Reshaping a minibinder for a Queuovirinae coil containing protein

The target was a coil containing protein from unclassified Queuovirinae, possibly just one domain of it.

Target sequence: MSESYARLEKQFKDALAAAGIETFENYTTSSETADEVFAVLEGLYGEPQGWVHSQLICFWVLEGHVLFVDQTDCFRVYLHP

Starting binder, 83 residues: QSLLLQLLQIFLDIAKEQGMSPEEAANIHVEPLADIIEEYEREGELDFEELLAAAPDDERSRRIAELFVERAKEFIAELKRQQ

Predicted starting complex, target first:
């Protein structure tokens, strides 16, 4: 796992925690927090670069990694190595 | 994780191995690939011929598509065994 992966993972997890949003490695807790999560992520990284799967998955490309938000069965934030 | 996300990650891994930048892979290819995979989820059968036909004509892109099809078939077969 790269240094940029570890830095990015800590960055968005810390920002979500500072906003009072509980996070797990590849899960978040509730769809009720979706607006708050997007506010945090868009504040850090801007608008998502793309949306797929009928607007249920979006992504950003960050320092050679892809950050996904996946809403297909529950709300997840996932950073791809 | 959804099946779509898992297959997109397989694609991203292969593209990186074959020298495609993450920016090119994500900005150009993720959306078209996701459309094809979404059709699989509705129809229950992934059309690998469509995946190969959709690949750009250049050698790297065709190689990536071939590798993706191979790994996706293996992944889907494993999922079916676990059901």
């Amino acid at each position: 796992m790269s240094e940029s992966y570890a830095r990015l993972e800590k960055q968005f997890k810390d920002a979500l925690a500072a906003a009072g949003i509980e996070t797990f490695e590849n899960y978040t807790t509730s769809s009720e927090t979706a607006d708050e999560v997007f506010a945090v992520l868009e504040g850090l990284y801007g608008e998502p670069q793309g949306w797929v799967h009928s607007q249920l998955i979006c992504f950003w490309v960050l320092e050679g990694h892809v950050l996904f938000v996946d809403q297909t069965d529950c709300f997840r934030v996932y950073l791809h190595p | 994780q959804s099946l779509l996300l898992q297959l997109l990650q397989i694609f991203l891994d292969i593209a990186k191995e074959q020298g495609m930048s993450p920016e090119e892979a994500a900005n150009i290819h993720v959306e078209p690939l996701a459309d094809i995979i979404e059709e699989y989820e509705r129809e229950g059968e992934l059309d690998f011929e469509e995946l190969l036909a959709a690949a750009p004509d250049d050698e790297r892109s065709r190689r990536i598509a071939e590798l993706f099809v191979e790994r996706a078939k293996e992944f889907i077969a494993e999922l079916k065994r676990q059901q």

The site was a strand surface bearing Val52, Ile57, Phe59, Val61, Val66, Phe68, Asp70 and Tyr78, bordered by loops carrying His53, Ser54, Gly64 and His80. Two binder helices lay across it. In what follows, residues numbered 49 and above are the target's, and lower numbers are the binder's.

All structures and binding outcomes here came from computation, not experiment. Each mutant was built on and compared with the best design so far, called the reference.

With L5E, L8F and E45K made, binding was predicted to be far poorer. No reliable pose emerged. Binder Leu5 had rested against target Phe68 and Asp70, so glutamate probably put a charge beside both a hydrophobic ring and another acid. Leu8 had only grazed Phe68, and Glu45 had no lasting contact.

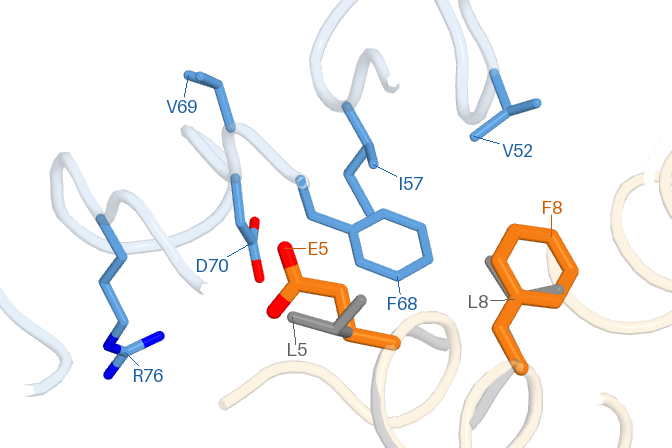
L5E and L8F laid onto the reference pose near target Phe68 and Asp70, with old side chains gray, new ones orange and target residues blue. Only one of the repeated predictions is pictured each time, with dashes for its possible hydrogen bonds; the text counts only contacts that most of the models share.

In terms of predicted binding, Q1E, A26I and A34Y made the binder far inferior to the reference. It lacked a dependable pose. Gln1 had touched Tyr78, while Ala26 and Ala34 of the second helix sat against Phe59 and Val52, perhaps with little room to grow.

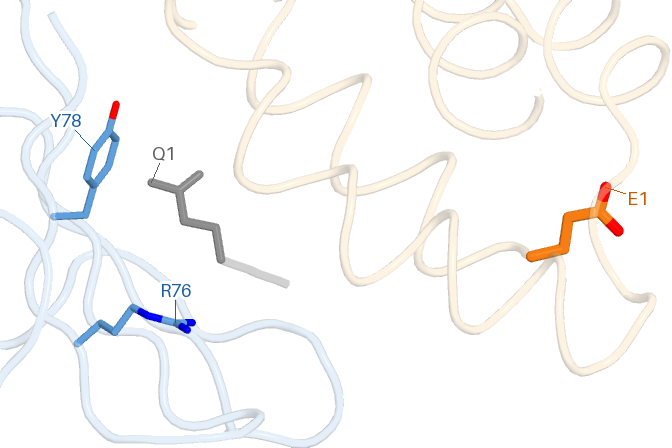
Q1E laid onto the reference pose beside target Arg76 and Tyr78.

The K16Q, E23A and E41L changes seemed to hurt modelled binding. Residue 23 traded Val61 for Gly64, and residues 16 and 41 lost their faint contacts with Pro81 and His53. Binder Gln9 also gave up its hydrogen bond to His80, and Pro22 left Gly64.

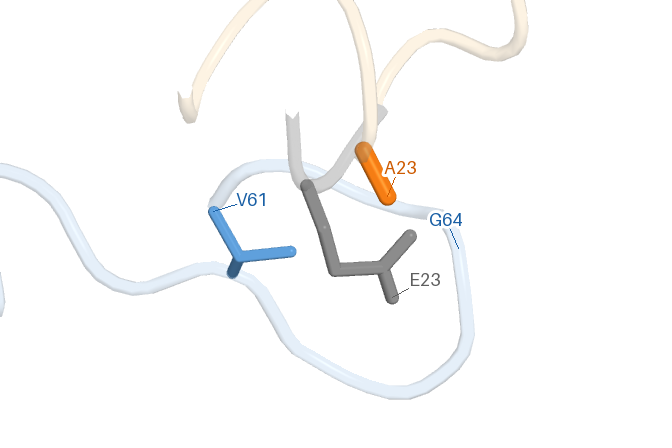
E23A with target Val61 and Gly64.

L8F, E23D and V30F were predicted to make the binder bind better. Where leucine had skimmed Phe68, Phe8 lay against Val52, Ile57 and Phe68. Phe30 kept valine's contact with Phe59 and added Phe68, while Asp23 stayed on Val61. Fuller coverage of this hydrophobic patch plausibly outweighed lost hydrogen bonds to His80 and Gln49. This mutant became the reference.

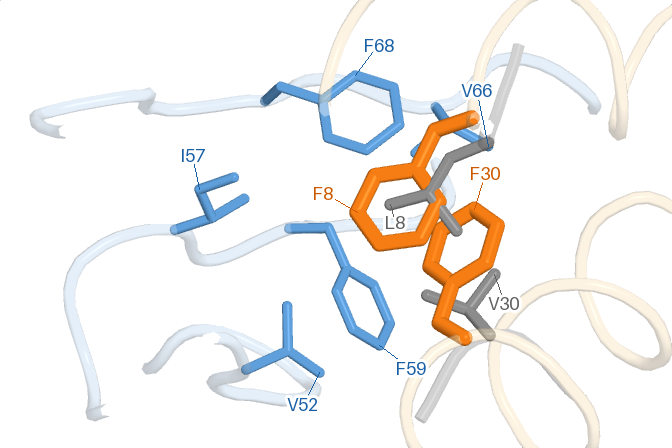
V30F and L8F among target Val52, Ile57, Phe59 and Phe68.

When S2K, L4I and E41W were introduced, predicted binding declined. Binder Ser2 had hydrogen-bonded to Asp70, whereas lysine lost that bond and sat near the similarly charged Arg76. Ile4 added Thr72 to its neighbors and Trp41 leaned on His53, but Phe8 slipped off Ile57.

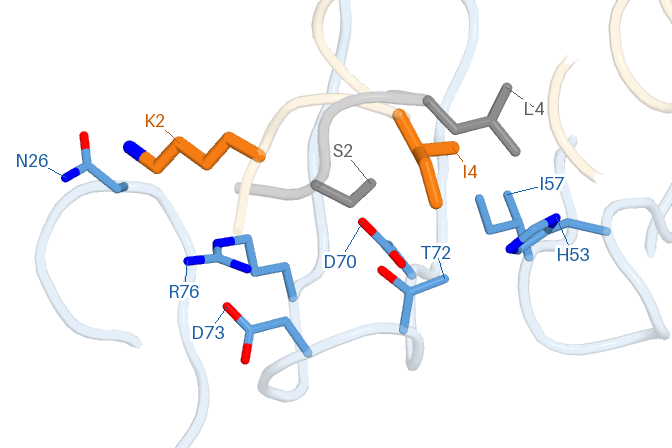
S2K and L4I near target His53, Ile57, Asp70 and Arg76.

With S2L, L12Y and A26V, binding was likely to be much poorer. The mutant could not be placed with confidence. Leucine lacked the hydroxyl that Ser2 had offered Asp70, and the other replacements added bulk where Leu12 had met Val66, Phe68 and His80 and where Ala26 had met Phe59.

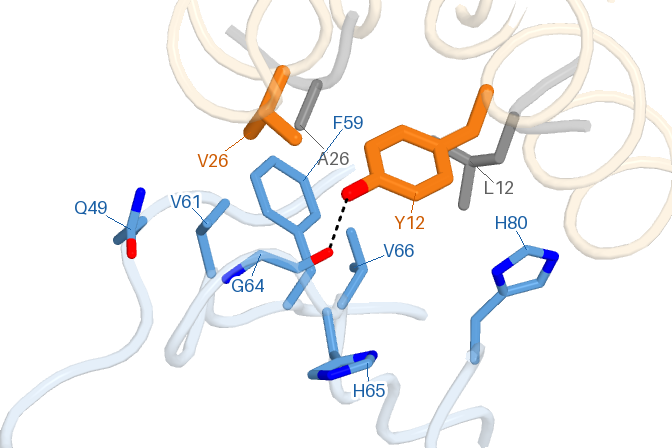
L12Y and A26V facing target Phe59, Val66 and His80.

For binding, L12Y with N27T presumably left the binder inferior to the reference. Tyr12 hydrogen-bonded to the Gly64 backbone but lost leucine's contact with Phe68, while Thr27 stayed as peripheral as asparagine. Binder Gln9 and Lys16 gained hydrogen bonds too, but these apparently did not repay the lost packing, which included Phe8 against Ile57.

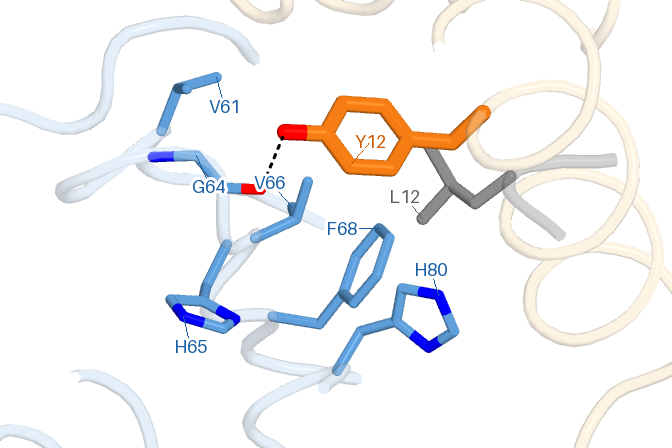
L12Y among target Gly64, Val66, Phe68 and His80.

The A26K, F30Y and E31K changes seemed to hurt predicted binding badly. Lys26 stretched from Phe59 to Val61, and Lys31 lost glutamate's light touch on Val52. Tyr30 kept Phe59 but no longer reached Phe68, suggesting that a hydroxyl was unwelcome in this nonpolar spot.

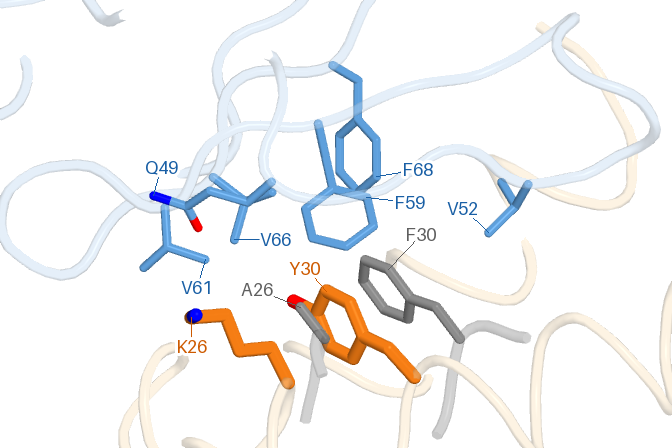
F30Y and A26K with target Phe59, Val61 and Phe68.

S2T and N27Y made the binder bind worse in the model. Thr2 preserved the hydrogen bond to Asp70 but lost serine's contact with Thr72. Tyr27 found no stable partner, where asparagine had brushed Gln49 and Phe59.

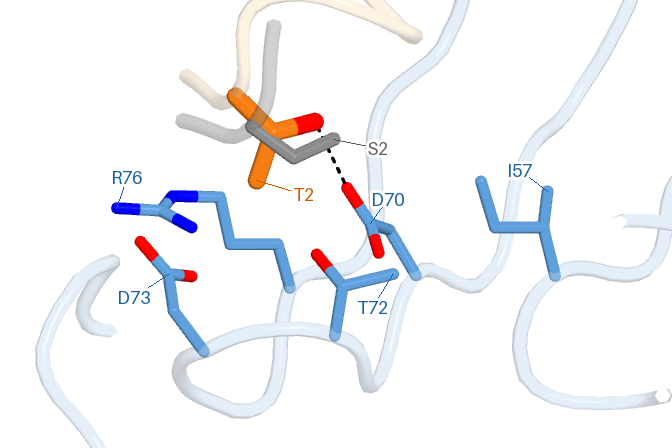
S2T beside target Asp70 and Thr72.

When Q1P, F30V and P32R went in, computed binding fell sharply. Pro1 largely withdrew from Arg76, and residue 32 stayed clear of the target. Back to valine, residue 30 touched Phe59 but not Phe68, consistent with the ring having been a useful bridge between them.

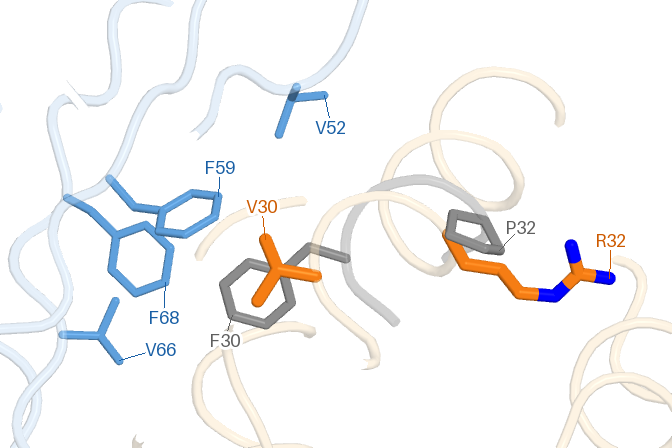
F30V and P32R, with target Phe59 and Phe68.

Given L5M, P22E and F30N, binding was expected to be far poorer. No trustworthy pose remained. Leu5 had lain against Phe68 and Asp70, and Pro22 against Gly64. Swapping the Phe30 ring for a small polar amide was a plausible cause, though not an isolated one.

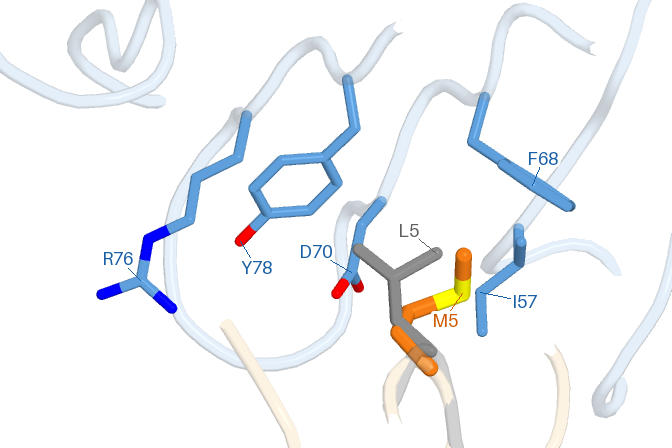
L5M near target Ile57, Phe68, Asp70 and Tyr78.

As a modelled binder, the D13S, F30S and E38H mutant fell far below the reference. Its placement was uncertain. Besides removing the ring at 30, it replaced two hydrogen-bonding acids: Asp13, partnered with His80, and Glu38, partnered with the side chain and backbone of His53.

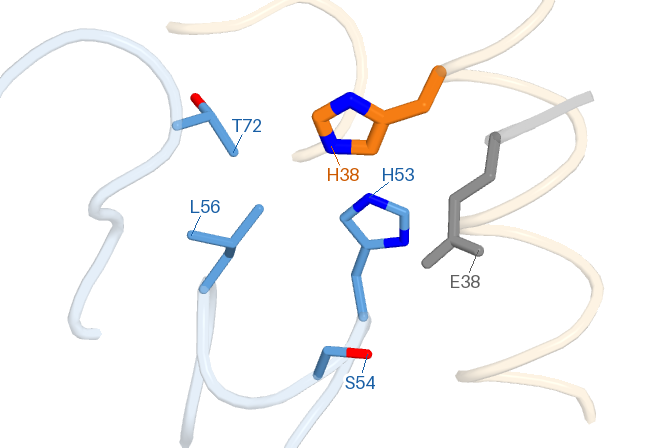
E38H beside target His53 and Ser54.

The Q1H, P22M and A34M changes seemed very harmful to predicted binding. His1 moved from Arg76 to Tyr78, Met22 reached beyond Gly64 to Val66, and Met34 pressed more closely on Val52. Meanwhile, binder Leu4, Leu5 and Phe8 lost Ile57, Asp70 and Val52, respectively. The added bulk may have unseated the first helix.

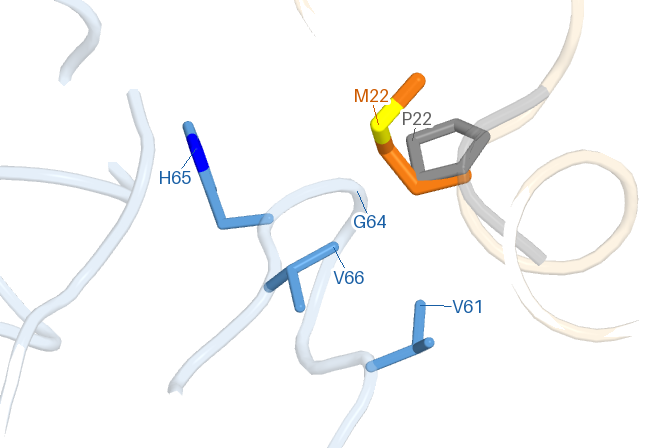
P22M with target Gly64 and Val66.

L4F and Q9N left predicted binding about the same. Phe4 added Val52 to leucine's contacts with His53 and Ile57, but Phe8 lost Val52 and Ile57, as though the rings competed for one surface. Asn9 kept glutamine's hydrogen bond to Tyr78. The reference stayed in place.

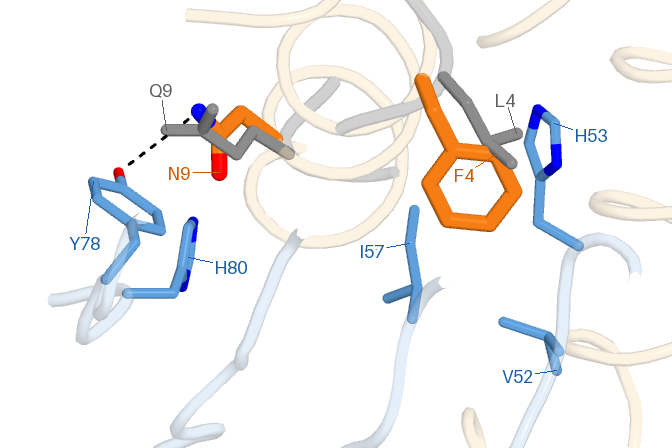
L4F and Q9N with target Val52, His53, Ile57 and Tyr78.

When L4A and F8Y were introduced, modelled binding improved. Ala4 kept His53 and let go of Ile57. Tyr8 also left Ile57, but held Val52 and Phe68 and hydrogen-bonded to His53, perhaps using room freed by the smaller neighbor. Binder Leu5 gained Tyr78 as well. This mutant became the reference.

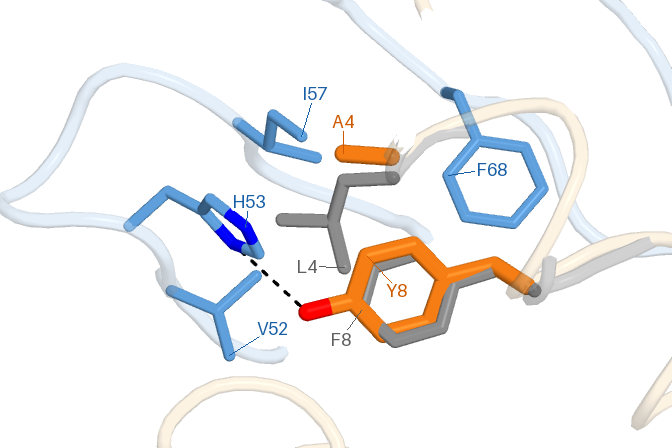
F8Y and L4A among target Val52, His53, Ile57 and Phe68.

With Q1D, D23F and N27F, binding was likely to be much weaker. The model offered no credible pose. Asp23 had touched Val61, while Gln1 and Asn27 had only skirted the target, so the old contacts did little to explain so large a loss.

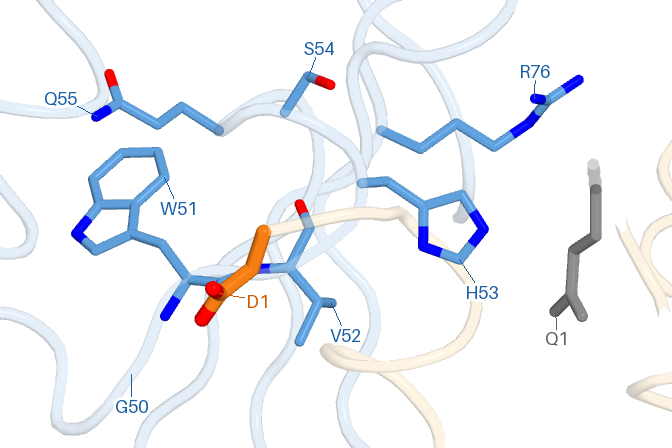
Q1D laid onto the reference pose, with target His53, Ser54 and Arg76.

In predicted binding, Y8L and A26K made the binder inferior to the reference. Leu8 retained only Phe68, giving up Val52 and the hydrogen bond to His53. Lys26 added Val61 and a hydrogen bond to Gln49, yet the pair still lost ground, as had every mutant that enlarged Ala26.

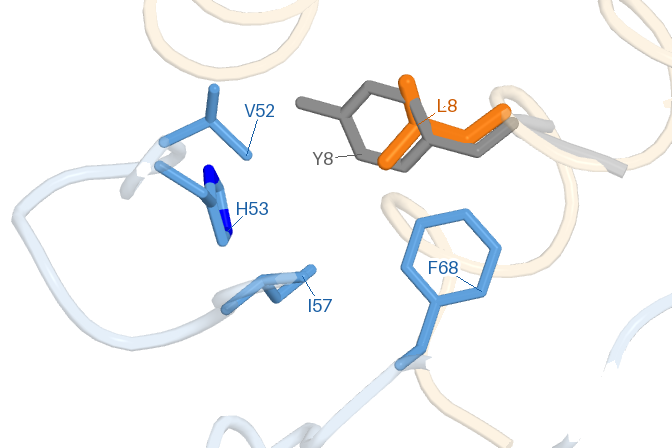
Y8L near target Val52, His53 and Phe68.

The L5M, Y8F and Q9R changes seemed to help predicted binding. Met5 kept leucine's contacts with Phe68, Asp70 and Tyr78 and extended to Ile57. Phe8 retained only Phe68, and Arg9 lost the hydrogen bond to Tyr78. Elsewhere, Phe30 gained Val66 and Glu38 shifted its backbone hydrogen bond from His53 to Ser54. Flexible methionine may have filled the surface better, but no replacement could be credited alone. This mutant became the reference.

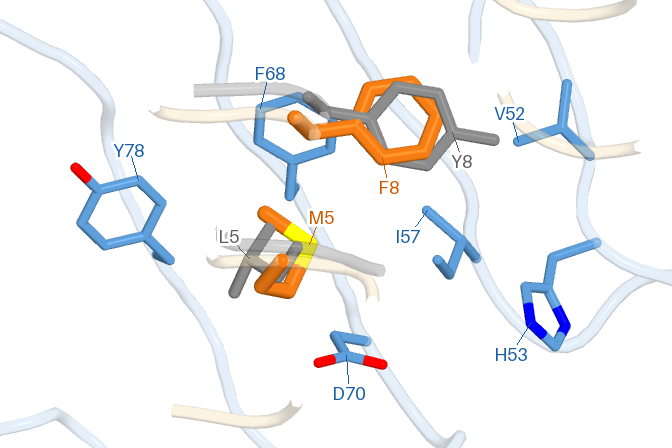
L5M and Y8F among target Ile57, Phe68, Asp70 and Tyr78.

That last reference was the best design overall, with a confidently modelled interface and far better predicted binding than the start. It carried L4A, L5M, L8F, Q9R, E23D and V30F.

Final binder: QSLAMQLFRIFLDIAKEQGMSPDEAANIHFEPLADIIEEYEREGELDFEELLAAAPDDERSRRIAELFVERAKEFIAELKRQQ

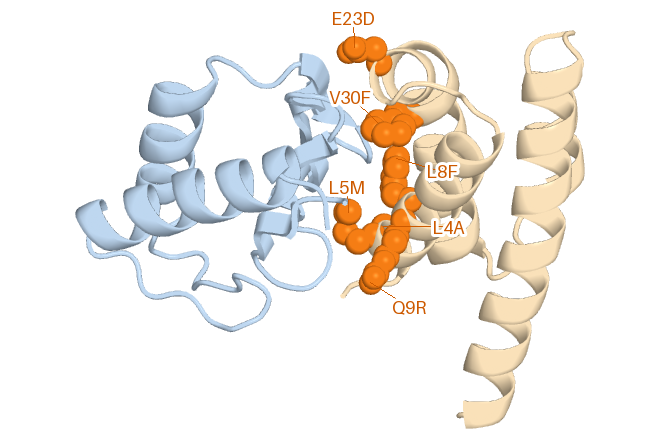
The whole final complex, with the target pale blue, the binder pale orange and side chains that differ from the start as orange spheres.

For this target, the predictions favored a hydrophobic center gathered around Phe68. On the binder, that meant methionine or leucine at 5, an aromatic ring at 8, leucine at 12, and phenylalanine at 30 spanning target Phe59, Val66 and Phe68. Small residues suited 26 and 34, and alanine sufficed at 4. Around the rim, the favored design kept Gln1 and Pro22, with hydrogen bonds from Ser2 to Asp70 and Thr72, Asp13 to His80, Asn27 to Gln49, Glu38 to Ser54 and Glu41 to His53.

The predictions argued against an acid at 5, lysine at 2, tyrosine at 12, smaller or more polar residues at 30, and added bulk at 22, 26 or 34. Because replacements always came in groups, these preferences remained inferences, but extra rim hydrogen bonds generally did not rescue a mutant that had loosened the center.